# Mutations in an antibody Fv modelled against a YgiT-type zinc finger protein

## Sequences and site

Target, a YgiT-type zinc finger domain-containing protein from Clostridiaceae (possibly a single domain of it): MDNKLRCFLCGEELIEGTSDVRAGWGRYRVRFYGVRSLICEGCGDTIFSKYDVFIIQSLSKLFLEFPFAQRPKKMDLTNVYDLFIENEQLIYNIDIKELKLYEDKGIYSFSREELIMYTDKKMMHA

Starting Fv: VH: QVQLQQSGAELARPGASVKLSCKASGYITQYNDFNWVKQRTGQGLEWIGEIFLLNGATYYNEKFKGKATLTADKSSSTAYMQLSSLTSEDSAVYFCTRIYSSFDDPGIAFDYWGQGTLVTVSA VL: QAVVTQESALTTSPGETVTLTCRSSTGAVATDGFFNWVQEKPDHLFTGLIGGTSNRLPGVPARFSGSLIGDKAALTITGAQTEDEAIYFCALLGENYDVFGGGTKLTVL

Co-folded model of the target and the binder:
């Protein structure tokens, strides 16, 4: 009996994990770290849900509002990705002008605490 | 490593059209594009426009809209530039070059250049 | 449209450090695009040197470096060699446009 998700390529069981995702828009390139995925331990293939892809595409579109040379090229979502999963309305209500991005050695991130506060503020009055 | 091979020199009369080509060989990715640059003696370099190999999207310097038309053939990794309604002002060496943009390195750059194609427009 | 300005000519000697500069007419150097440095040697031999304002492209000798100095992009050659005699173009590479400077002719005597 096979009640588990199976890799399309090799038939091995898929496990939950995180992976990086590359996105591009013309001359702009950005890599996201810590994205939820299913991973085949047999062949290494990774699978992203439609919602995971939507999160990445939506964030990329927000970054397009930055001046071209100031757009993040590397974005680490590891410590905040669960917030997008738990609160599906968060991605629809993010205003990059209202949230601060932090940078360390070329890798950008949100403050988890500030994103939680932002979510509470936006959702409490909806 | 990428090499850009351009077509040979062109001699044309005013009012004619010419079509230049630029063939890429070596490592090609879906994020490669082709850029065209004009060099007249003593006038430096002018960017003409860009075409993305994968989907054919184009962007032009406003000065060259109506003068230059960029196309590409994905299957042969070849970009083309047609120059129309030629005048003596179009006499120049034309280069193709590529934008290097990486997910690992910051910024963008023109890294590889073709050898240039001389276009001479004479009465 | 932006205008990119460079020194027209500079002279140096082998072993000396020389800095070429590049300024955009729109002012601040880092918001509209990335600065790029390209070397032209005789018979239209173009080689990319610096991208993203400061990142040396693969295979470019370590004596070449890019930086910002005030509101200008700078190309520094530390320990110039006679083979560095060339024309150096700066370009502002935007999202869907590019602007070249007039080029700096570097003479190494």
């Amino acid at each position: 009996m096979d009640n588990k998700l199976r890799c399309f390529l090799c038939g091995e069981e898929l496990i939950e994990g995180t992976s990086d995702v590359r996105a591009g828009w013309g001359r702009y390139r950005v890599r996201f770290y810590g994205v939820r995925s299913l991973i085949c331990e047999g062949c290494g293939d990774t699978i992203f849900s439609k919602y995971d892809v939507f999160i990445i595409q939506s964030l990329s579109k927000l970054f397009l509002e930055f001046p071209f040379a100031q757009r993040p090229k590397k974005m680490d979502l590891t410590n905040v990705y669960d917030l997008f999963i738990e609160n599906e309305q968060l991605i629809y209500n993010i205003d990059i002008k209202e949230l601060k991005l932090y940078e360390d050695k070329g890798i950008y991130s949100f403050s988890r605490e500030e994103l939680i506060m932002y979510t509470d503020k936006k959702m409490m009055h909806a | 490593q990428v090499q850009l091979q351009q077509s040979g020199a062109e001699l044309a009369r005013p009012g004619a059209s010419v079509k230049l080509s630029c063939k890429a060989s070596g490592y090609i990715t879906q994020y490669n594009d082709f850029n065209w640059v004009k060099q007249r003696t003593g006038q430096g370099l002018e960017w003409i426009g860009e075409i993305f190999l994968l989907n054919g999207a184009t962007y032009y310097n406003e000065k060259f809209k109506g003068k230059a038309t960029l196309t590409a053939d994905k299957s042969s990794s070849t970009a083309y530039m047609q120059l129309s309604s030629l005048t003596s002002e179009d006499s120049a060496v034309y280069f193709c070059t590529r934008i290097y943009s990486s997910f690992d390195d910051p910024g963008i750059a023109f890294d590889y250049w073709g050898q240039g194609t001389l276009v001479t427009v004479s009465a | 449209q932006a205008v990119v300005t460079q020194e027209s000519a500079l002279t140096t000697s082998p072993g000396e450090t020389v800095t070429l500069t590049c300024r955009s007419s729109t002012g601040a150097v880092a918001t509209d695009g990335f600065f790029n440095w390209v070397q032209e040697k005789p018979d239209h031999l173009f080689t990319g040197l610096i991208g993203g304002t400061s990142n040396r492209l693969p295979g470019v000798p370590a004596r070449f470096s890019g930086s910002l100095i005030g509101d200008k992009a700078a190309l520094t050659i530390t320990g110039a060699q006679t083979e560095d005699e060339a024309i150096y173009f700066c370009a502002l590479l935007g999202e869907n446009y590019d602007v070249f400077g007039g080029g700096t002719k570097l003479t190494v005597l």

Numbering is sequential along each chain. Binder residues are marked VH or VL, and unmarked residues belong to the target.

The site was strongly basic. It comprised strand residues Arg22, Arg29, Val30, Arg31 and Lys74, and loop residues Gly26, Arg27, Pro67, Phe68, Ala69, Gln70, Arg71 and Lys73. In the starting design, both chains converged on Arg27, CDR-H3 lay against the strands, and VL met the Pro67–Arg71 loop.

All structures and changes in binding were predicted computationally, and none was confirmed by measurement. Each trial was built on and compared with the working design, the best sequence up to that point.

## Trial 1: VL A30N/T31W

The sequence containing VL A30N/T31W was predicted to bind the target far more loosely. In CDR-L1, VL Ala30 had grazed Ala69 and Gln70, while VL Thr31 had rested against Pro67 and Gln70 and formed a main-chain hydrogen bond with Ala69. The variant could not be placed reliably. Tryptophan may have crowded this close approach, although neither mutation was tested alone. The pair was discarded.

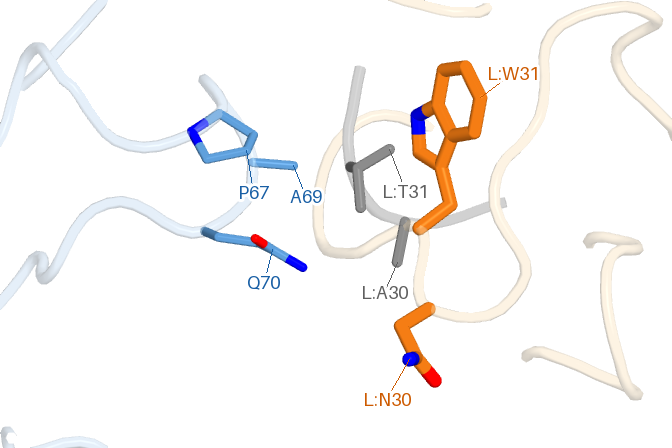
VL A30N/T31W overlaid on the earlier pose near Pro67, Ala69 and Gln70, with old side chains gray, new ones orange and target residues blue. Only one of the repeated predictions is pictured each time, with dashes for its possible hydrogen bonds; the text follows the consensus of the predictions, so the two can differ.

## Trial 2: VL T31K/D98S

Given VL T31K/D98S, predicted binding rose. VL Lys31 kept the main-chain bond to Ala69 and the packing against Gln70, but left Pro67. In CDR-L3, VL Ser98 replaced the aspartate's salt bridge to Arg27 with a hydrogen bond. Since VH Glu50 already paired with that arginine, a small neutral partner may have sufficed. The gain could not be assigned to either mutation, and both entered the working design.

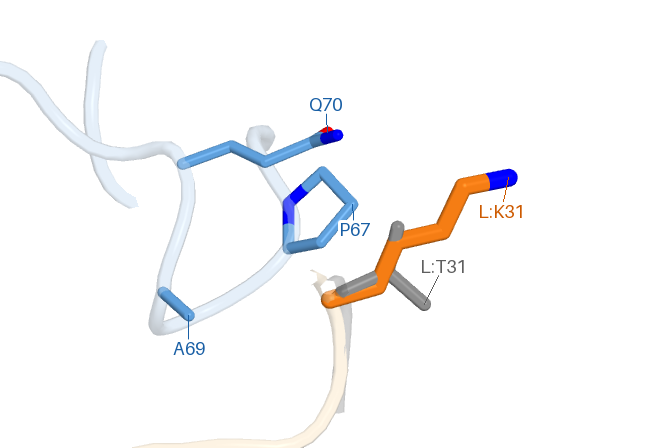
VL T31K beside Pro67, Ala69 and Gln70.

## Trial 3: VH D104Y and VL L93W

Under VH D104Y and VL L93W, computed affinity went down sharply. VH Asp104 in CDR-H3 had formed salt bridges with Arg31 and Lys74, whereas VL Leu93 in CDR-L3 had only brushed Arg27 and Phe68. No dependable pose emerged. Lost charge pairing, added bulk or both could have been responsible, and neither mutation was kept.

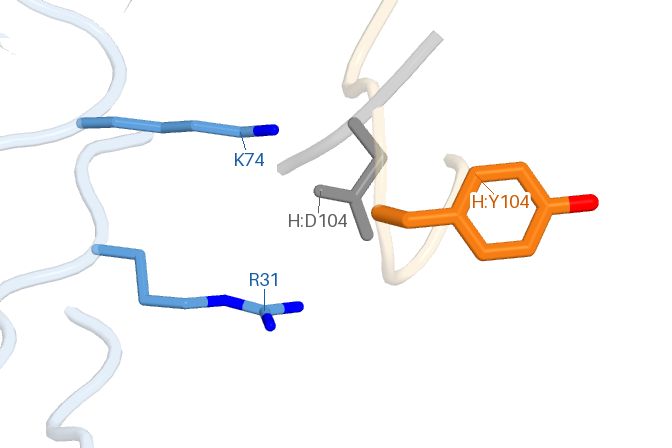
VH D104Y overlaid on the earlier pose, with Arg31 and Lys74.

## Trial 4: VH Y31N/E50D

The modelled interface after VH Y31N/E50D was plausibly less stable. VH Tyr31 in CDR-H1 had packed against Arg29 and bonded to it through the backbone; asparagine offered a hydrogen bond without the packing. In CDR-H2, VH Asp50 preserved the salt bridge to Arg27, and VH Asp33 gained one. That extra pairing apparently did not offset the cost of the smaller side chains, and the pair was dropped.

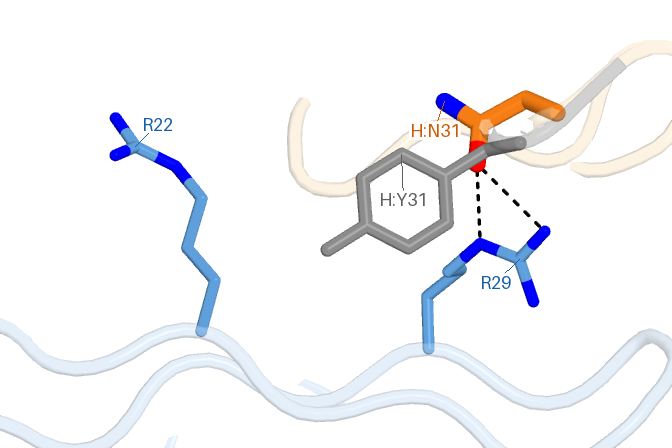
VH Y31N beside Arg22 and Arg29.

## Trial 5: VH S101I and VL E95D

The sequence containing VH S101I and VL E95D was predicted to bind with about the same tightness. In CDR-H3, VH Ile101 still packed against Arg27 and Arg29 but lacked the serine's hydrogen bonds to them, and VH Phe103 lost contact with Ala23. In CDR-L3, VL Asp95 retained both the Phe68 packing and the Arg71 salt bridge. Both positions seemed tolerant, although opposing effects could have cancelled. The working design was unchanged.

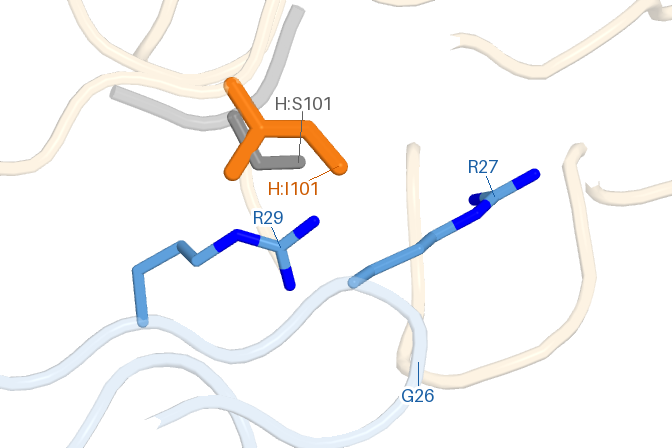
VH S101I beside Gly26, Arg27 and Arg29.

## Trial 6: VH S102T and VL G94A

With VH S102T and VL G94A, predicted binding dropped. VH Ser102 in CDR-H3 had made a backbone hydrogen bond to Lys73; threonine lost it and only skimmed Arg29. VL Ala94 in CDR-L3 kept the glycine's backbone bond to Arg27, and VH Glu50 gained packing against that arginine. Either added methyl group might have disturbed its loop, and both mutations were set aside.

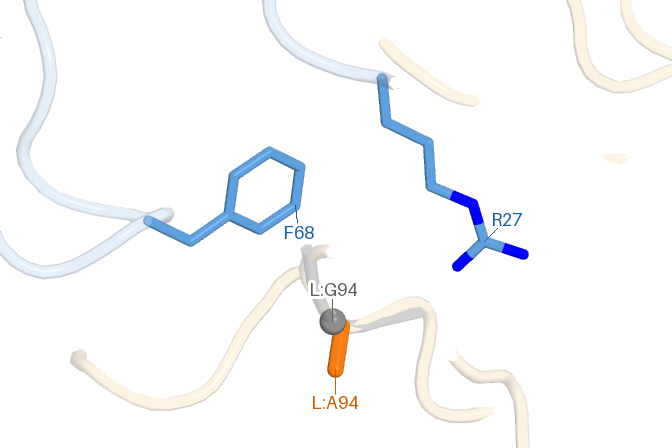
VL G94A beside Arg27 and Phe68.

## Trial 7: VL G94A

Under VL G94A alone, expected affinity went down. The backbone bond to Arg27 again survived, and VH Glu50 again gained packing, so the contacts did not explain the decline. Glycine may have allowed a backbone shape or close fit that alanine strained. This mutation could have accounted for the preceding result without VH S102T, and it was not adopted.

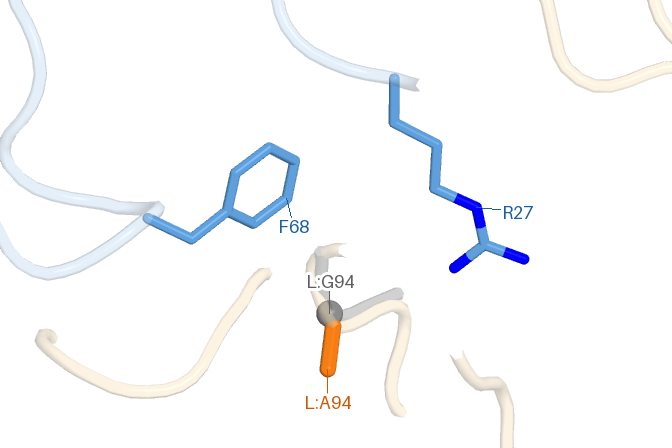
The single mutation VL G94A with Arg27 and Phe68.

## Trial 8: VH F52N and VL S98W

After VH F52N and VL S98W, the predicted interface was plausibly far less stable. VH Phe52 in CDR-H2 had covered Gly26 and Arg27, and VL Ser98 had hydrogen-bonded to Arg27. The variant had no credible placement. Removing a ring from one flank of the arginine and adding a larger one to another probably spoiled its pocket, but the effects were not separated. Neither mutation was retained.

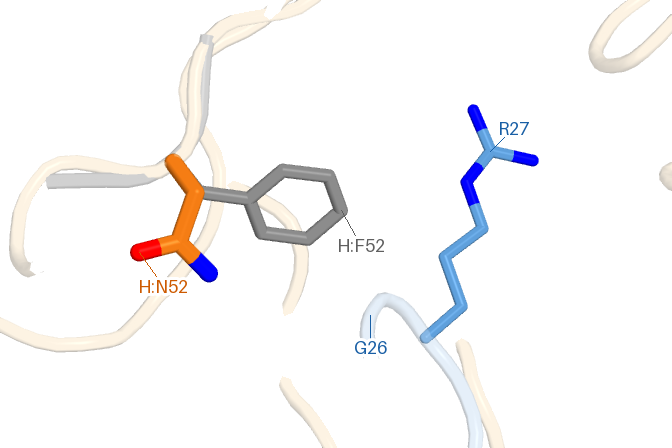
VH F52N overlaid on the earlier pose, with Gly26 and Arg27.

## Trial 9: VH Y31Q and VL Y97R

The sequence containing VH Y31Q and VL Y97R was expected to bind more loosely. VH Gln31 made only glancing contact with Arg29, losing the tyrosine's packing and backbone bond. VL Arg97 in CDR-L3 kept the backbone bond to Arg27 but brought positive charge toward a basic surface. Either mutation could have contributed, and the working design stood.

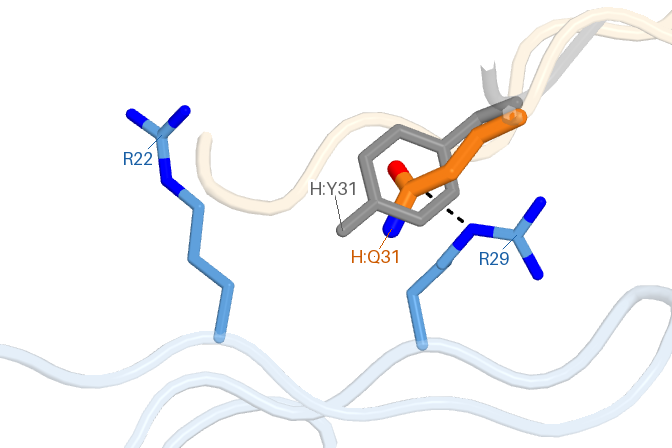
VH Y31Q beside Arg22 and Arg29.

## Trial 10: VH D104Y

Given VH D104Y alone, computed binding dropped steeply. Tyrosine could not reproduce the aspartate's salt bridges to Arg31 and Lys74, and no reliable pose was obtained. This mutation was therefore sufficient for a loss like that in trial 3, leaving the effect of VL L93W unknown. The position appeared to need negative charge, a compact side chain or both, and aspartate was retained.

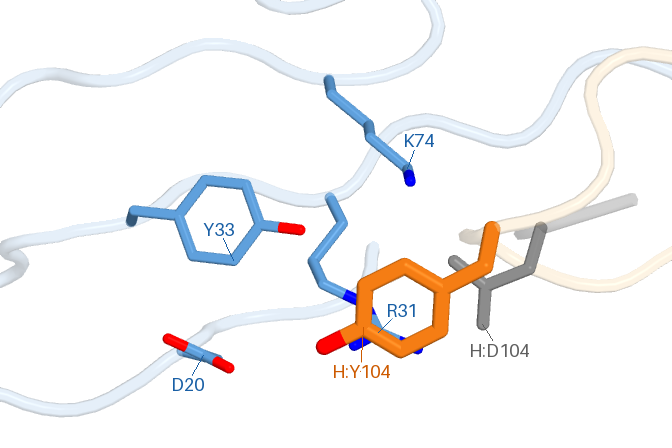
VH D104Y overlaid on the earlier pose, with Asp20, Arg31, Tyr33 and Lys74.

## Trial 11: VL F34L

Under VL F34L, predicted affinity went down. VL Phe34 in CDR-L1 had lain against Phe68 and Ala69, but leucine reached only Ala69. VL Lys31 also lost its main-chain bond to Ala69. The aromatic ring thus seemed both to engage Phe68 and to hold CDR-L1 against the target loop. The mutation was discarded.

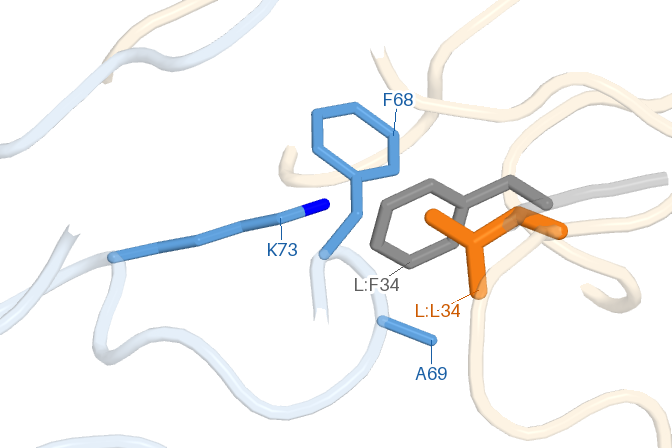
VL F34L beside Phe68, Ala69 and Lys73.

## Trial 12: VL Y97V

The computed interface after VL Y97V was plausibly less stable. The backbone bond to Arg27 persisted, leaving no obvious cause among the contacts. Because arginine had also kept this bond in a variant predicted to bind less well, the tyrosine side chain may have mattered indirectly, perhaps by supporting CDR-L3. It remained in the working design.

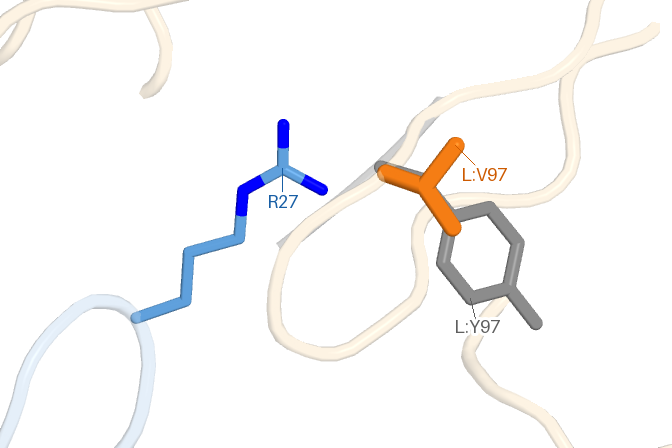
VL Y97V beside Arg27.

## Trial 13: VH D104S and VL G94D

The sequence containing VH D104S and VL G94D was predicted to bind much more loosely, and no trustworthy pose was found. Serine removed the charge that had paired with Arg31 and Lys74, while aspartate added a side chain where VL Gly94 had bonded to Arg27 through its backbone. Both positions had already proved sensitive, so either could have been responsible. The pair was dropped.

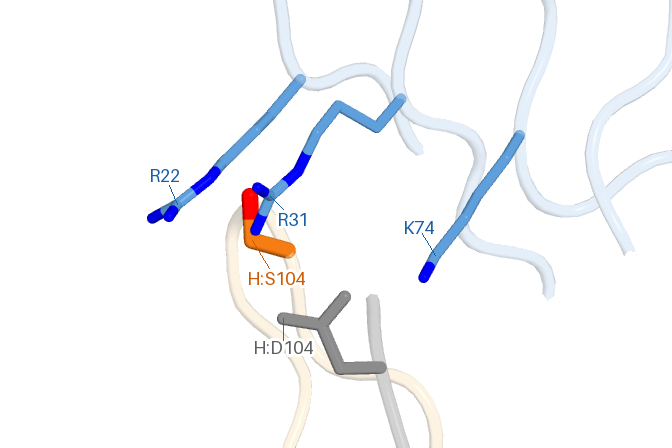
VH D104S overlaid on the earlier pose, with Arg22, Arg31 and Lys74.

## Trial 14: VH D104L and VL K31S

With VH D104L and VL K31S, modelled binding dropped markedly, and the Fv adopted a different pose. VH Leu104 left Arg31 and Lys74 and lay loosely near Val21, Ala23, Val53 and Ile56. VL Ser31 gave up Ala69 and Gln70 for a marginal contact with Arg22. The shift was consistent with VH Asp104 anchoring the orientation, although the VL mutation may have contributed. Neither was carried forward.

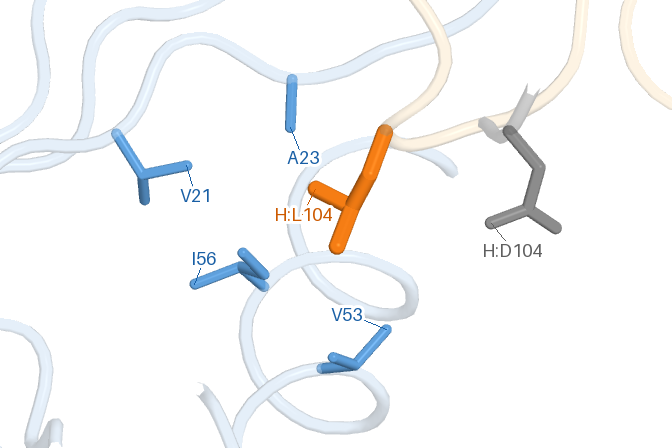
VH D104L with the earlier binder overlaid on the new pose, near Val21, Ala23, Val53 and Ile56.

## Trial 15: VH Y31E

Under VH Y31E, predicted affinity went up. Glutamate kept the packing against Arg29 and traded the backbone bond for a salt bridge. Its combination of reach and charge, which neither asparagine nor glutamine offered, probably suited this arginine.

Elsewhere, VH Glu50 gained packing against Arg27, and VH Ser101 gained a hydrogen bond to Lys73 while ceasing to pack against Arg29. VH Phe103 left Ala23, and VH Asp104 lost its bridge to Arg31 but kept the one to Lys74. The mutation joined the working design.

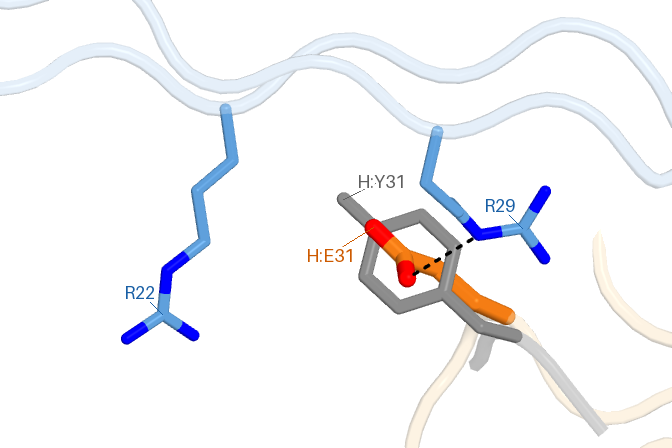
VH Y31E beside Arg22 and Arg29.

## Trial 16: VH F103W and VL E95D

After VH F103W and VL E95D, the modelled interface was plausibly less stable. VH Trp103 in CDR-H3 still packed against Arg22, Arg29 and Val30 but exchanged Arg31 for Ala23, and VH Asp104 regained its Arg31 salt bridge. VL Asp95 kept its Phe68 and Arg71 contacts. The contacts gave no clear explanation. Trial 5 hinted that VL E95D was tolerated, making the larger ring the likelier, though unproven, cause. Both mutations were set aside.

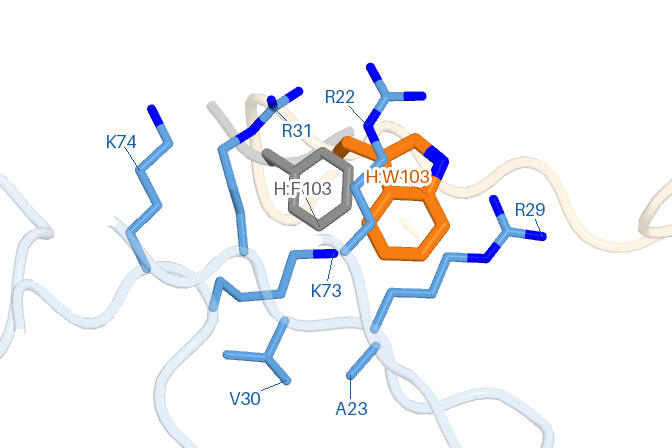
VH F103W among Arg22, Ala23, Arg29, Val30, Arg31, Lys73 and Lys74.

## Final design

The best design carried VH Y31E and VL T31K/D98S. It was predicted to bind far better than the starting Fv, with moderate confidence in the modelled interface.

Final sequence: VH: QVQLQQSGAELARPGASVKLSCKASGYITQENDFNWVKQRTGQGLEWIGEIFLLNGATYYNEKFKGKATLTADKSSSTAYMQLSSLTSEDSAVYFCTRIYSSFDDPGIAFDYWGQGTLVTVSA VL: QAVVTQESALTTSPGETVTLTCRSSTGAVAKDGFFNWVQEKPDHLFTGLIGGTSNRLPGVPARFSGSLIGDKAALTITGAQTEDEAIYFCALLGENYSVFGGGTKLTVL

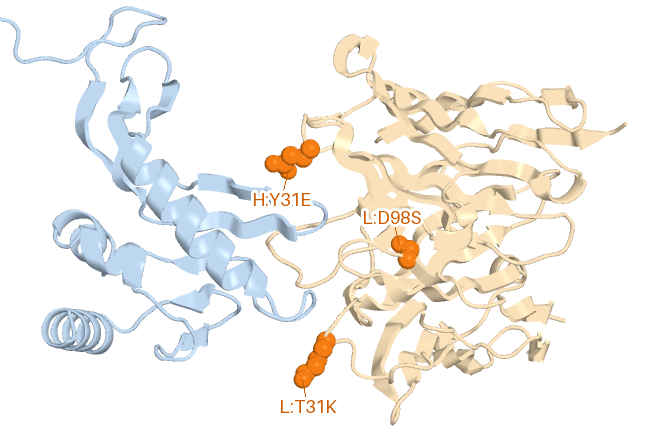
The final complex, with the target pale blue, the binder pale orange and side chains differing from the start as orange spheres.

## What the predictions favored

The predictions favored acidic side chains placed against particular basic residues: VH Glu31 at Arg29, VH Glu50 at Arg27, VH Asp104 at Lys74 and VL Glu95 at Arg71. VH Asp104 appeared especially important, since every variant lacking it fared far worse. More negative charge was not always preferred, as neutral VL Ser98 and basic VL Lys31 together improved predicted binding.

Arg27 was the hub, surrounded by VH Asn35, Glu50, Ile99 and Ile108 and by VL Gly94, Tyr97 and Ser98. Glycine and tyrosine were favored at VL 94 and 97, even though both bonded through the backbone. Lys73 was held by hydrogen bonds from CDR-H3, mostly from its main chain. Phenylalanine suited the packing positions: VL 34 against Phe68 and Ala69 and, on less direct evidence, VH 52 over Gly26 and VH 103 across the strands.

The predictions argued against removing the VH 104 carboxylate, adding a side chain at VL 94, or giving up the rings at VL 34 and 97. Neutral amides at VH 31 and tryptophan at VL 31, 93 or 98 or VH 103 also appeared only in poorer variants, although always alongside another mutation.